# Substitutions in a minibinder against a Cognatishimia SRPBCC protein

A tryptophan on a strand, next to a loop arginine, is the landmark of this site on an SRPBCC family protein from Cognatishimia. Nearby, a helical stretch mixes nonpolar and basic side chains. The binder is an 84-residue miniprotein that faces this surface with three helices. All structures and binding outcomes here are computed predictions, not measurements.

Target: MKFETIEDLEIPQAAAFEMLSDFSFFERMAMRRGAEVTRRNGDGADGLGSAWDLNVPWRGKTVKMQVDVSRFEKPEALGFQADAPAIEVQLDIELVALSNHKTRLLMKTDISAKTLTGRLLLQSMKLTRGKIEKRMASRISEQSRNLEKRYRETQAA

Starting binder: GDDEEDLRRLRRILARYRVRIDDDGDVVVYRRGRDGRLREVRRVKRADFLDFEADFFLAIANGSLSEEEAEEKIVAFLAIQSAD

Predicted structure:
Amino acid sequence: MKFETIEDLEIPQAAAFEMLSDFSFFERMAMRRGAEVTRRNGDGADGLGSAWDLNVPWRGKTVKMQVDVSRFEKPEALGFQADAPAIEVQLDIELVALSNHKTRLLMKTDISAKTLTGRLLLQSMKLTRGKIEKRMASRISEQSRNLEKRYRETQAA
Amino acid sequence: GDDEEDLRRLRRILARYRVRIDDDGDVVVYRRGRDGRLREVRRVKRADFLDFEADFFLAIANGSLSEEEAEEKIVAFLAIQSAD
């Protein structure tokens, strides 16, 4: 099941890439929310081959996920693959410079099922696609505005 | 798998269930037993709809649910979407 979202950012392409590839920042955010985060790549380097094991606690349950960087093409593209027991998610981010100060972000999400229950979940999501798309678009827009705000704050200092 | 086969499977699952929105706005899920009687198998309070949706996606992604538990949650999820 595939989703696409386009957002224009008031951020130069290279800066947008650096902010989106700041994996230490995202690790700290996940840990602050109670996730156990273990870097699988022994060298700890950021880039292609960066990989994590995540244990995400939720209402007395633990969700185990593996995350790998599948694409790392500075400053134009990032890709991530998340693997969970019932589903896989491929996330692809492409950045297109519109000007020296503006970047177009294209986000592609592909959700695949690994089990029968995962297939039923995807079928349920297809029946409610319109509501899911609206929620995703709203979330991505909000995160895009937050990213722009963070960028402006670094420029004002 | 085949999207048509998955949809047919989902429809067969839904045929064994009934859903109601009660006077408090809660989603109530019933399953038809072998004796033909409907019995309540799950209830989701209106106040808990957002929390149920988050739990649902994480529980399915984790793969820890029995097929029966997954069916009940899918039926409740669809009912919550329709109530909105």
């Amino acid at each position: 099941m595939k989703f696409e979202t386009i957002e224009d950012l008031e951020i130069p392409q290279a800066a947008a890439f650096e902010m989106l590839s700041d994996f230490s920042f995202f690790e700290r955010m996940a840990m602050r929310r109670g996730a156990e985060v273990t870097r699988r790549n022994g060298d700890g380097a950021d880039g292609l081959g960066s990989a994590w094991d995540l244990n995400v606690p939720w209402r007395g349950k633990t969700v185990k996920m593996q995350v790998d960087v599948s694409r790392f093409e500075k400053p134009e593209a990032l890709g991530f693959q998340a693997d969970a027991p019932a589903i896989e998610v491929q996330l692809d981010i492409e950045l297109v410079a519109l000007s020296n100060h503006k970047t177009r972000l294209l986000m592609k999400t592909d959700i695949s099922a690994k089990t029968l229950t995962g297939r039923l979940l995807l079928q349920s999501m297809k029946l409610t696609r319109g509501k899911i798309e609206k929620r995703m678009a709203s979330r991505i827009s909000e995160q895009s505005r937050n990213l722009e705000k963070r960028y402006r704050e670094t420029q004002a200092a | 798998g085949d999207d048509e086969e998955d949809l047919r499977r989902l429809r067969r699952i839904l045929a064994r269930y009934r859903v109601r929105i009660d006077d408090d706005g809660d989603v109530v899920v019933y399953r038809r037993g072998r004796d033909g009687r409907l019995r309540e198998v799950r209830r989701v309070k209106r106040a808990d709809f957002l929390d149920f949706e988050a739990d649902f996606f994480l529980a399915i992604a984790n793969g820890s649910l029995s097929e029966e538990e997954a069916e009940e949650k899918i039926v409740a999820f669809l009912a919550i979407q329709s109530a909105d």

Each variant is built on, and compared with, the current lead, initially the starting binder. Substitutions always refer to the binder.

## D3K, L7K, I13F and L58P

Binder D3 forms a salt bridge with target K126, L7 grazes Q123, I13 meets L120, and L58 rests against the target's tryptophan, W58. With these substitutions, the binder's predicted hold loosens sharply.

No reliable pose emerges. Placing lysine opposite lysine and putting proline inside a helix are both plausible liabilities.

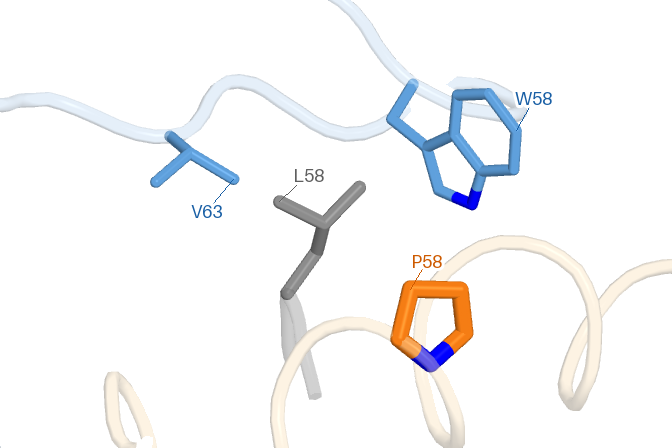
L58P near target W58 and V63, overlaid on the earlier pose, with the old side chain gray, the new one orange and target residues blue. Throughout, dashed lines are the polar contacts of just the one model drawn; some don't hold up in repeat predictions, and the text doesn't count them.

## L7M, L10A, L78R and D84H

Binder L7 and L10 lie by target Q123, L78 contacts S124, and D84 brushes K131 and R135. Bearing these substitutions, the binder is predicted to bind less strongly.

Its placement is again uncertain. Alanine offers less packing surface, and arginine may be unwelcome near a basic helix.

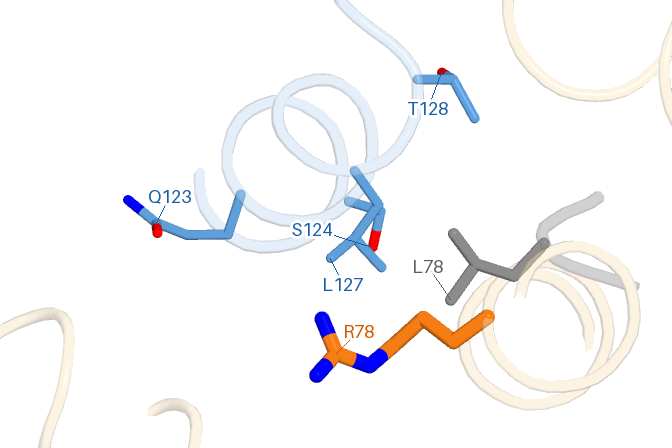
L78R near target Q123, S124, L127 and T128.

## I60T, L65Q, E67L and Q81D

Binder I60 contacts target L121, L65 has no stable partner, and E67 skims L116. Q81 meets T128 and makes a backbone hydrogen bond with K131. For this set, predicted binding suffers greatly.

Without a dependable pose, blame cannot be assigned, and the starting binder remains the lead.

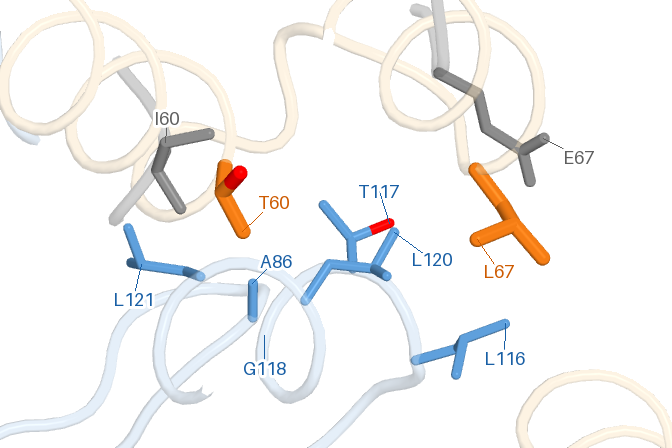
I60T and E67L near target L116, T117, L120 and L121.

## L58M

Binder L58, in the second helix, leans on target W58. With L58M, the modelled hold tightens.

Methionine keeps that contact and also reaches target V63. Its longer, flexible side chain probably fits this nonpolar strand surface better than branched leucine. This variant becomes the current lead.

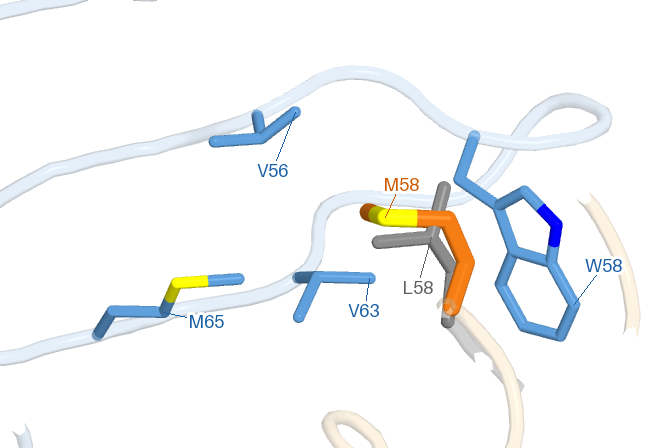
L58M near target V56, W58, V63 and M65.

## N62G and Q81M

In the lead, binder N62 touches target W58 and V63, while Q81 meets T128 and hydrogen-bonds to K131 and R135. Bearing N62G and Q81M, the binder is expected to bind more strongly.

G62 makes only glancing contact. M81 gives up the R135 bond but keeps the backbone bond with K131, and nestles among T128, K131 and I132. That added packing may explain the gain, though glycine could contribute. Both are carried forward.

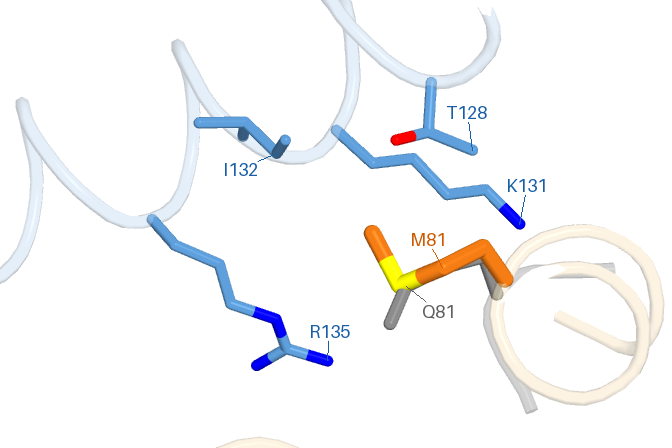
Q81M near target T128, K131, I132 and R135.

## L10K

Binder L10, in the first helix, lies against target Q123. As for L10K, computed binding suffers badly.

Lysine only grazes target L127. The helix gains salt bridges to R119 but loses the bridge from D3 to K126 and the contact of I13 with L120. A positive charge among nonpolar and basic neighbours probably shifts the helix, so the lead keeps leucine.

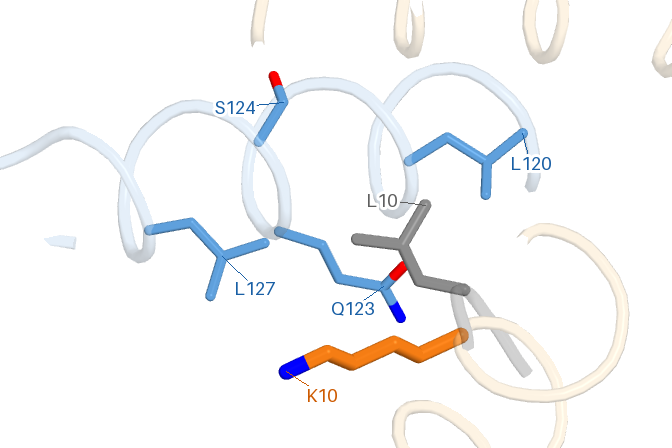
L10K near target L120, Q123, S124 and L127.

## D3S, L10F, M58P and I74L

Binder D3 pairs with target K126, L10 meets Q123, and I74 meets L120. M58 now spans target V56, W58, V63 and M65. With these substitutions, the predicted hold loosens.

F10 and L74 broaden their contacts, but S3 loses the salt bridge and P58 retains only W58. Those losses, perhaps with helix distortion from proline, seem to outweigh the extra packing.

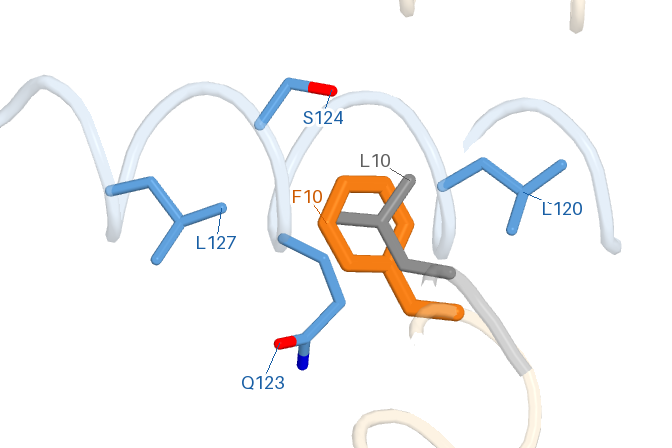
L10F near target L120, Q123, S124 and L127.

## R9H, I13M, E53D and M81P

Binder R9 lies across target L116 and L120, close to the like charge of R119. I13 touches L120, E53 pairs with R135, and M81 sits among T128, K131 and I132. Bearing these substitutions, the binder is modelled as binding less strongly.

H9 and D53 preserve the main interactions, while M13 and P81 have no lasting target contact. Losing those nonpolar contacts and the backbone bond at position 81 is the likely cost.

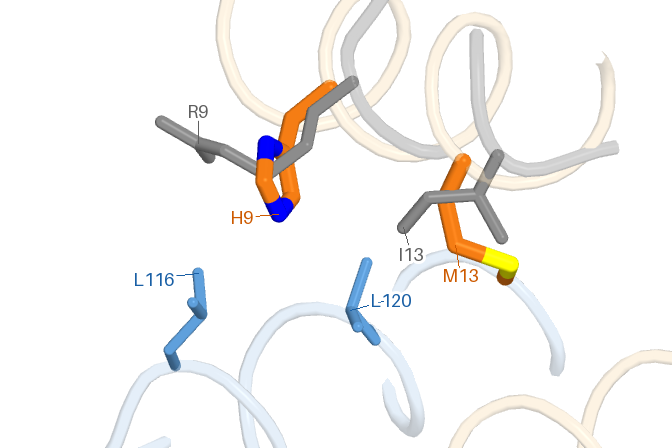
R9H and I13M near target L116 and L120.

## R9M, L50E, A54M and D84Q

Binder R9 still sits near target R119. L50 brushes R135, A54 brushes W58, and D84 now forms a salt bridge with K131. Here, predicted binding improves.

M9 covers target L116 and L120 without the charge repulsion, and Q84 hydrogen-bonds with K131 and R135. E50 and M54 make little contact. Either the charge relief or the new bonds could be responsible, and all four substitutions enter the lead.

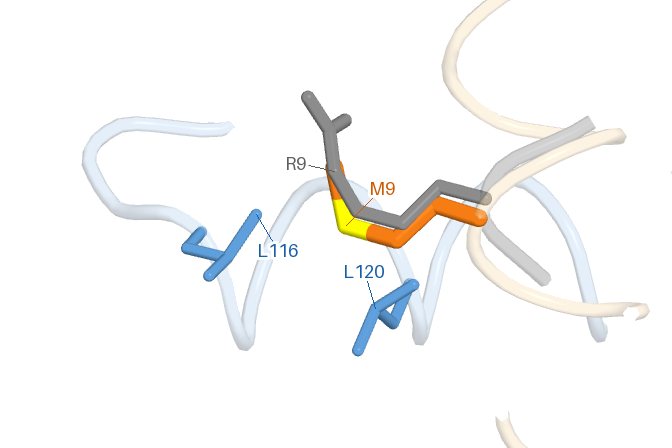
R9M near target L116 and L120.

## L65F

Binder L65, in the loop before the third helix, just reaches target K61. With L65F, the computed hold loosens greatly.

Phenylalanine settles against K61, and binder F77 gains I132. However, F57 loses target L121, F77 loses S124 and L78 loses L127. The bulky ring apparently gains a peripheral contact by disturbing central ones, and it is not kept.

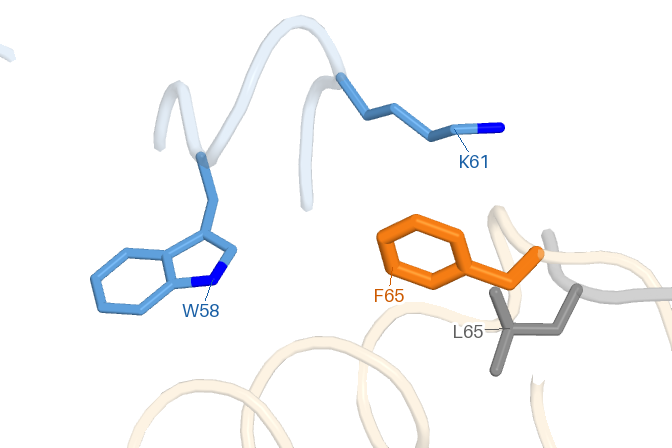
L65F near target W58 and K61.

## M9L and R42L

Binder M9 covers target L116 and L120, while R42, on a strand, has no stable target partner. Bearing M9L and R42L, the binder is predicted to bind with about the same strength.

L9 touches only L120, and L42 stays out of the interface. Binder F57 trades target M125 for I87, and A70 gains T117. These shifts may cancel out, and the lead is unchanged.

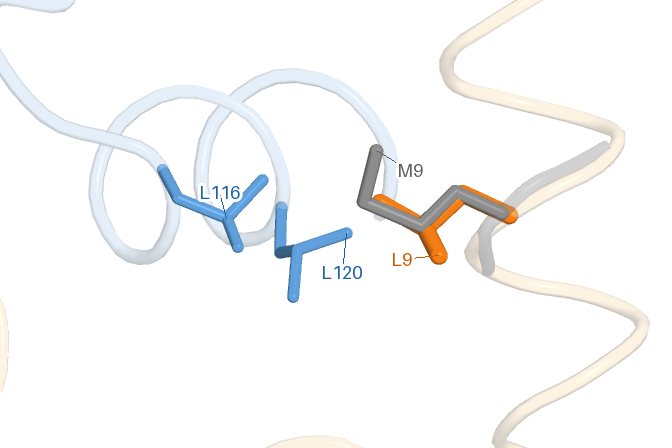
M9L near target L116 and L120.

## M9L and E53P

Binder M9 again starts against target L116 and L120, and E53 forms a salt bridge with R135. For this pair, modelled binding improves.

L9 keeps both leucine contacts. P53 rests against R135, binder E50 takes over the salt bridge and adds a backbone hydrogen bond, and D51 pairs with target R59. Proline is often tolerated near the start of a helix and may position these acids. It is not tested alone, however, and both substitutions are carried forward.

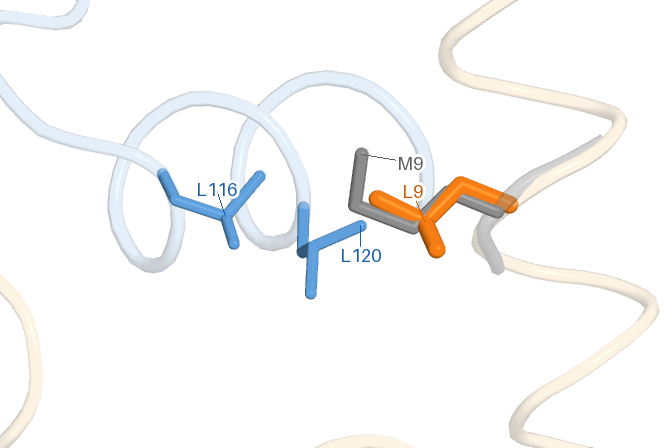
M9L near target L116 and L120.

## L9F, E50D, F57Y and I74L

Binder L9 meets target L116 and L120, E50 binds R135, and I74 touches L120. F57 sits among I87, I111, L121 and M125. With these substitutions, the expected hold loosens markedly.

F9 keeps its partners and L74 moves to S124, but D50 scarcely reaches R135 and Y57 retains only L121. Aspartate is probably too short, and the tyrosine hydroxyl may suit the nonpolar pocket poorly.

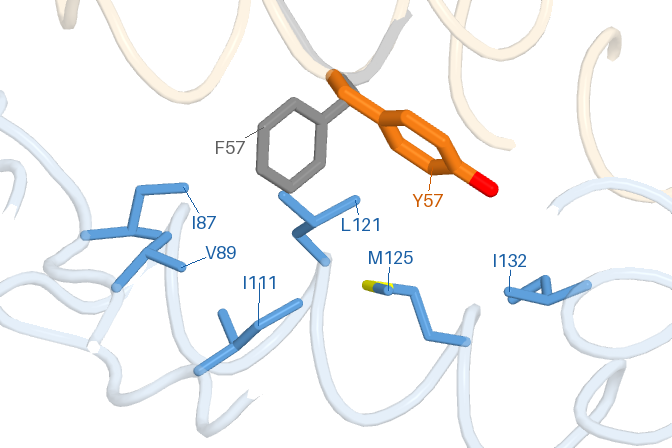
F57Y near target I87, I111, L121 and M125.

## I60T

Binder I60 lies against target T117 and L121. Bearing I60T alone, the binder is predicted to bind more strongly.

Threonine touches the same residues, so the contacts do not explain the gain. It joins the lead. The same substitution appeared earlier in a much weaker-ranked variant, which shows how companions can mask a useful change.

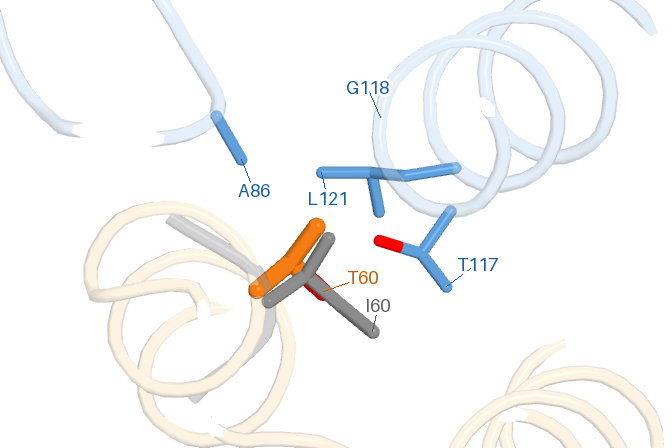
I60T near target A86, T117, G118 and L121.

## E50Y, L65S, F77W and L78M

Binder E50 pairs with target R135, and L65 skims T117. F77 contacts S124, M125 and I132, while L78 contacts S124 and L127. With this combination, predicted binding suffers severely.

Y50 makes backbone hydrogen bonds but cannot form the salt bridge, and S65 has no stable partner. W77 retains only I132, and M78 only S124. Poorer packing along the target helix and the lost charge pair probably both contribute.

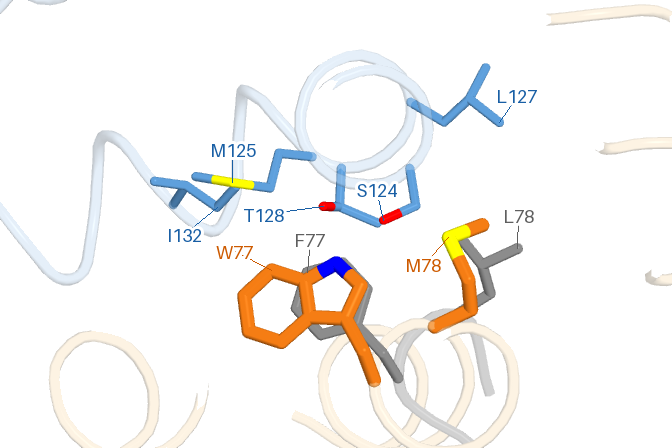
F77W and L78M near target S124, M125, L127 and I132.

## What the predictions favor

The best design is the lead that took on I60T. It carries R9L, L50E, E53P, A54M, L58M, I60T, N62G, Q81M and D84Q, with a confidently modelled interface and predicted binding far better than at the start.

Final binder: GDDEEDLRLLRRILARYRVRIDDDGDVVVYRRGRDGRLREVRRVKRADFEDFPMDFFMATAGGSLSEEEAEEKIVAFLAIMSAQ

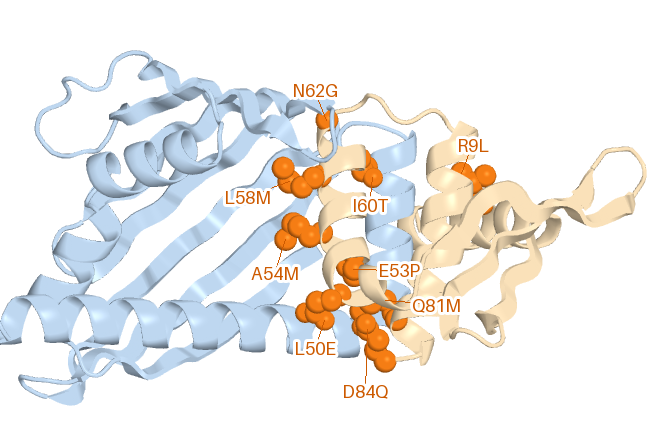
The final complex, with the target pale blue, the binder pale orange and side chains that differ from the start as orange spheres.

The predictions favor a closely fitted nonpolar centre. Binder F57 occupies the pocket formed by target I87, I111 and L121, and methionine at binder position 58 covers target W58 and V63. Binder L9, L10, I13, I74, F77, L78 and M81 follow the target's helical stretch from L116 to I132. At position 60, threonine is preferred to isoleucine.

Around that centre, the modelled interface matches the target's positive charges with acids: binder D3 with K126, D6 with R119, E50 with R135, and D51 and D55 with R59.

The clearest things to avoid are lysine at binder position 10 and phenylalanine at 65, each tested alone. Proline at 58 or 81, tyrosine at 57, tryptophan at 77 and replacement of D3 or E50 are also suspect, though they appear only alongside other substitutions. An added contact seems worthwhile only when the central packing survives it.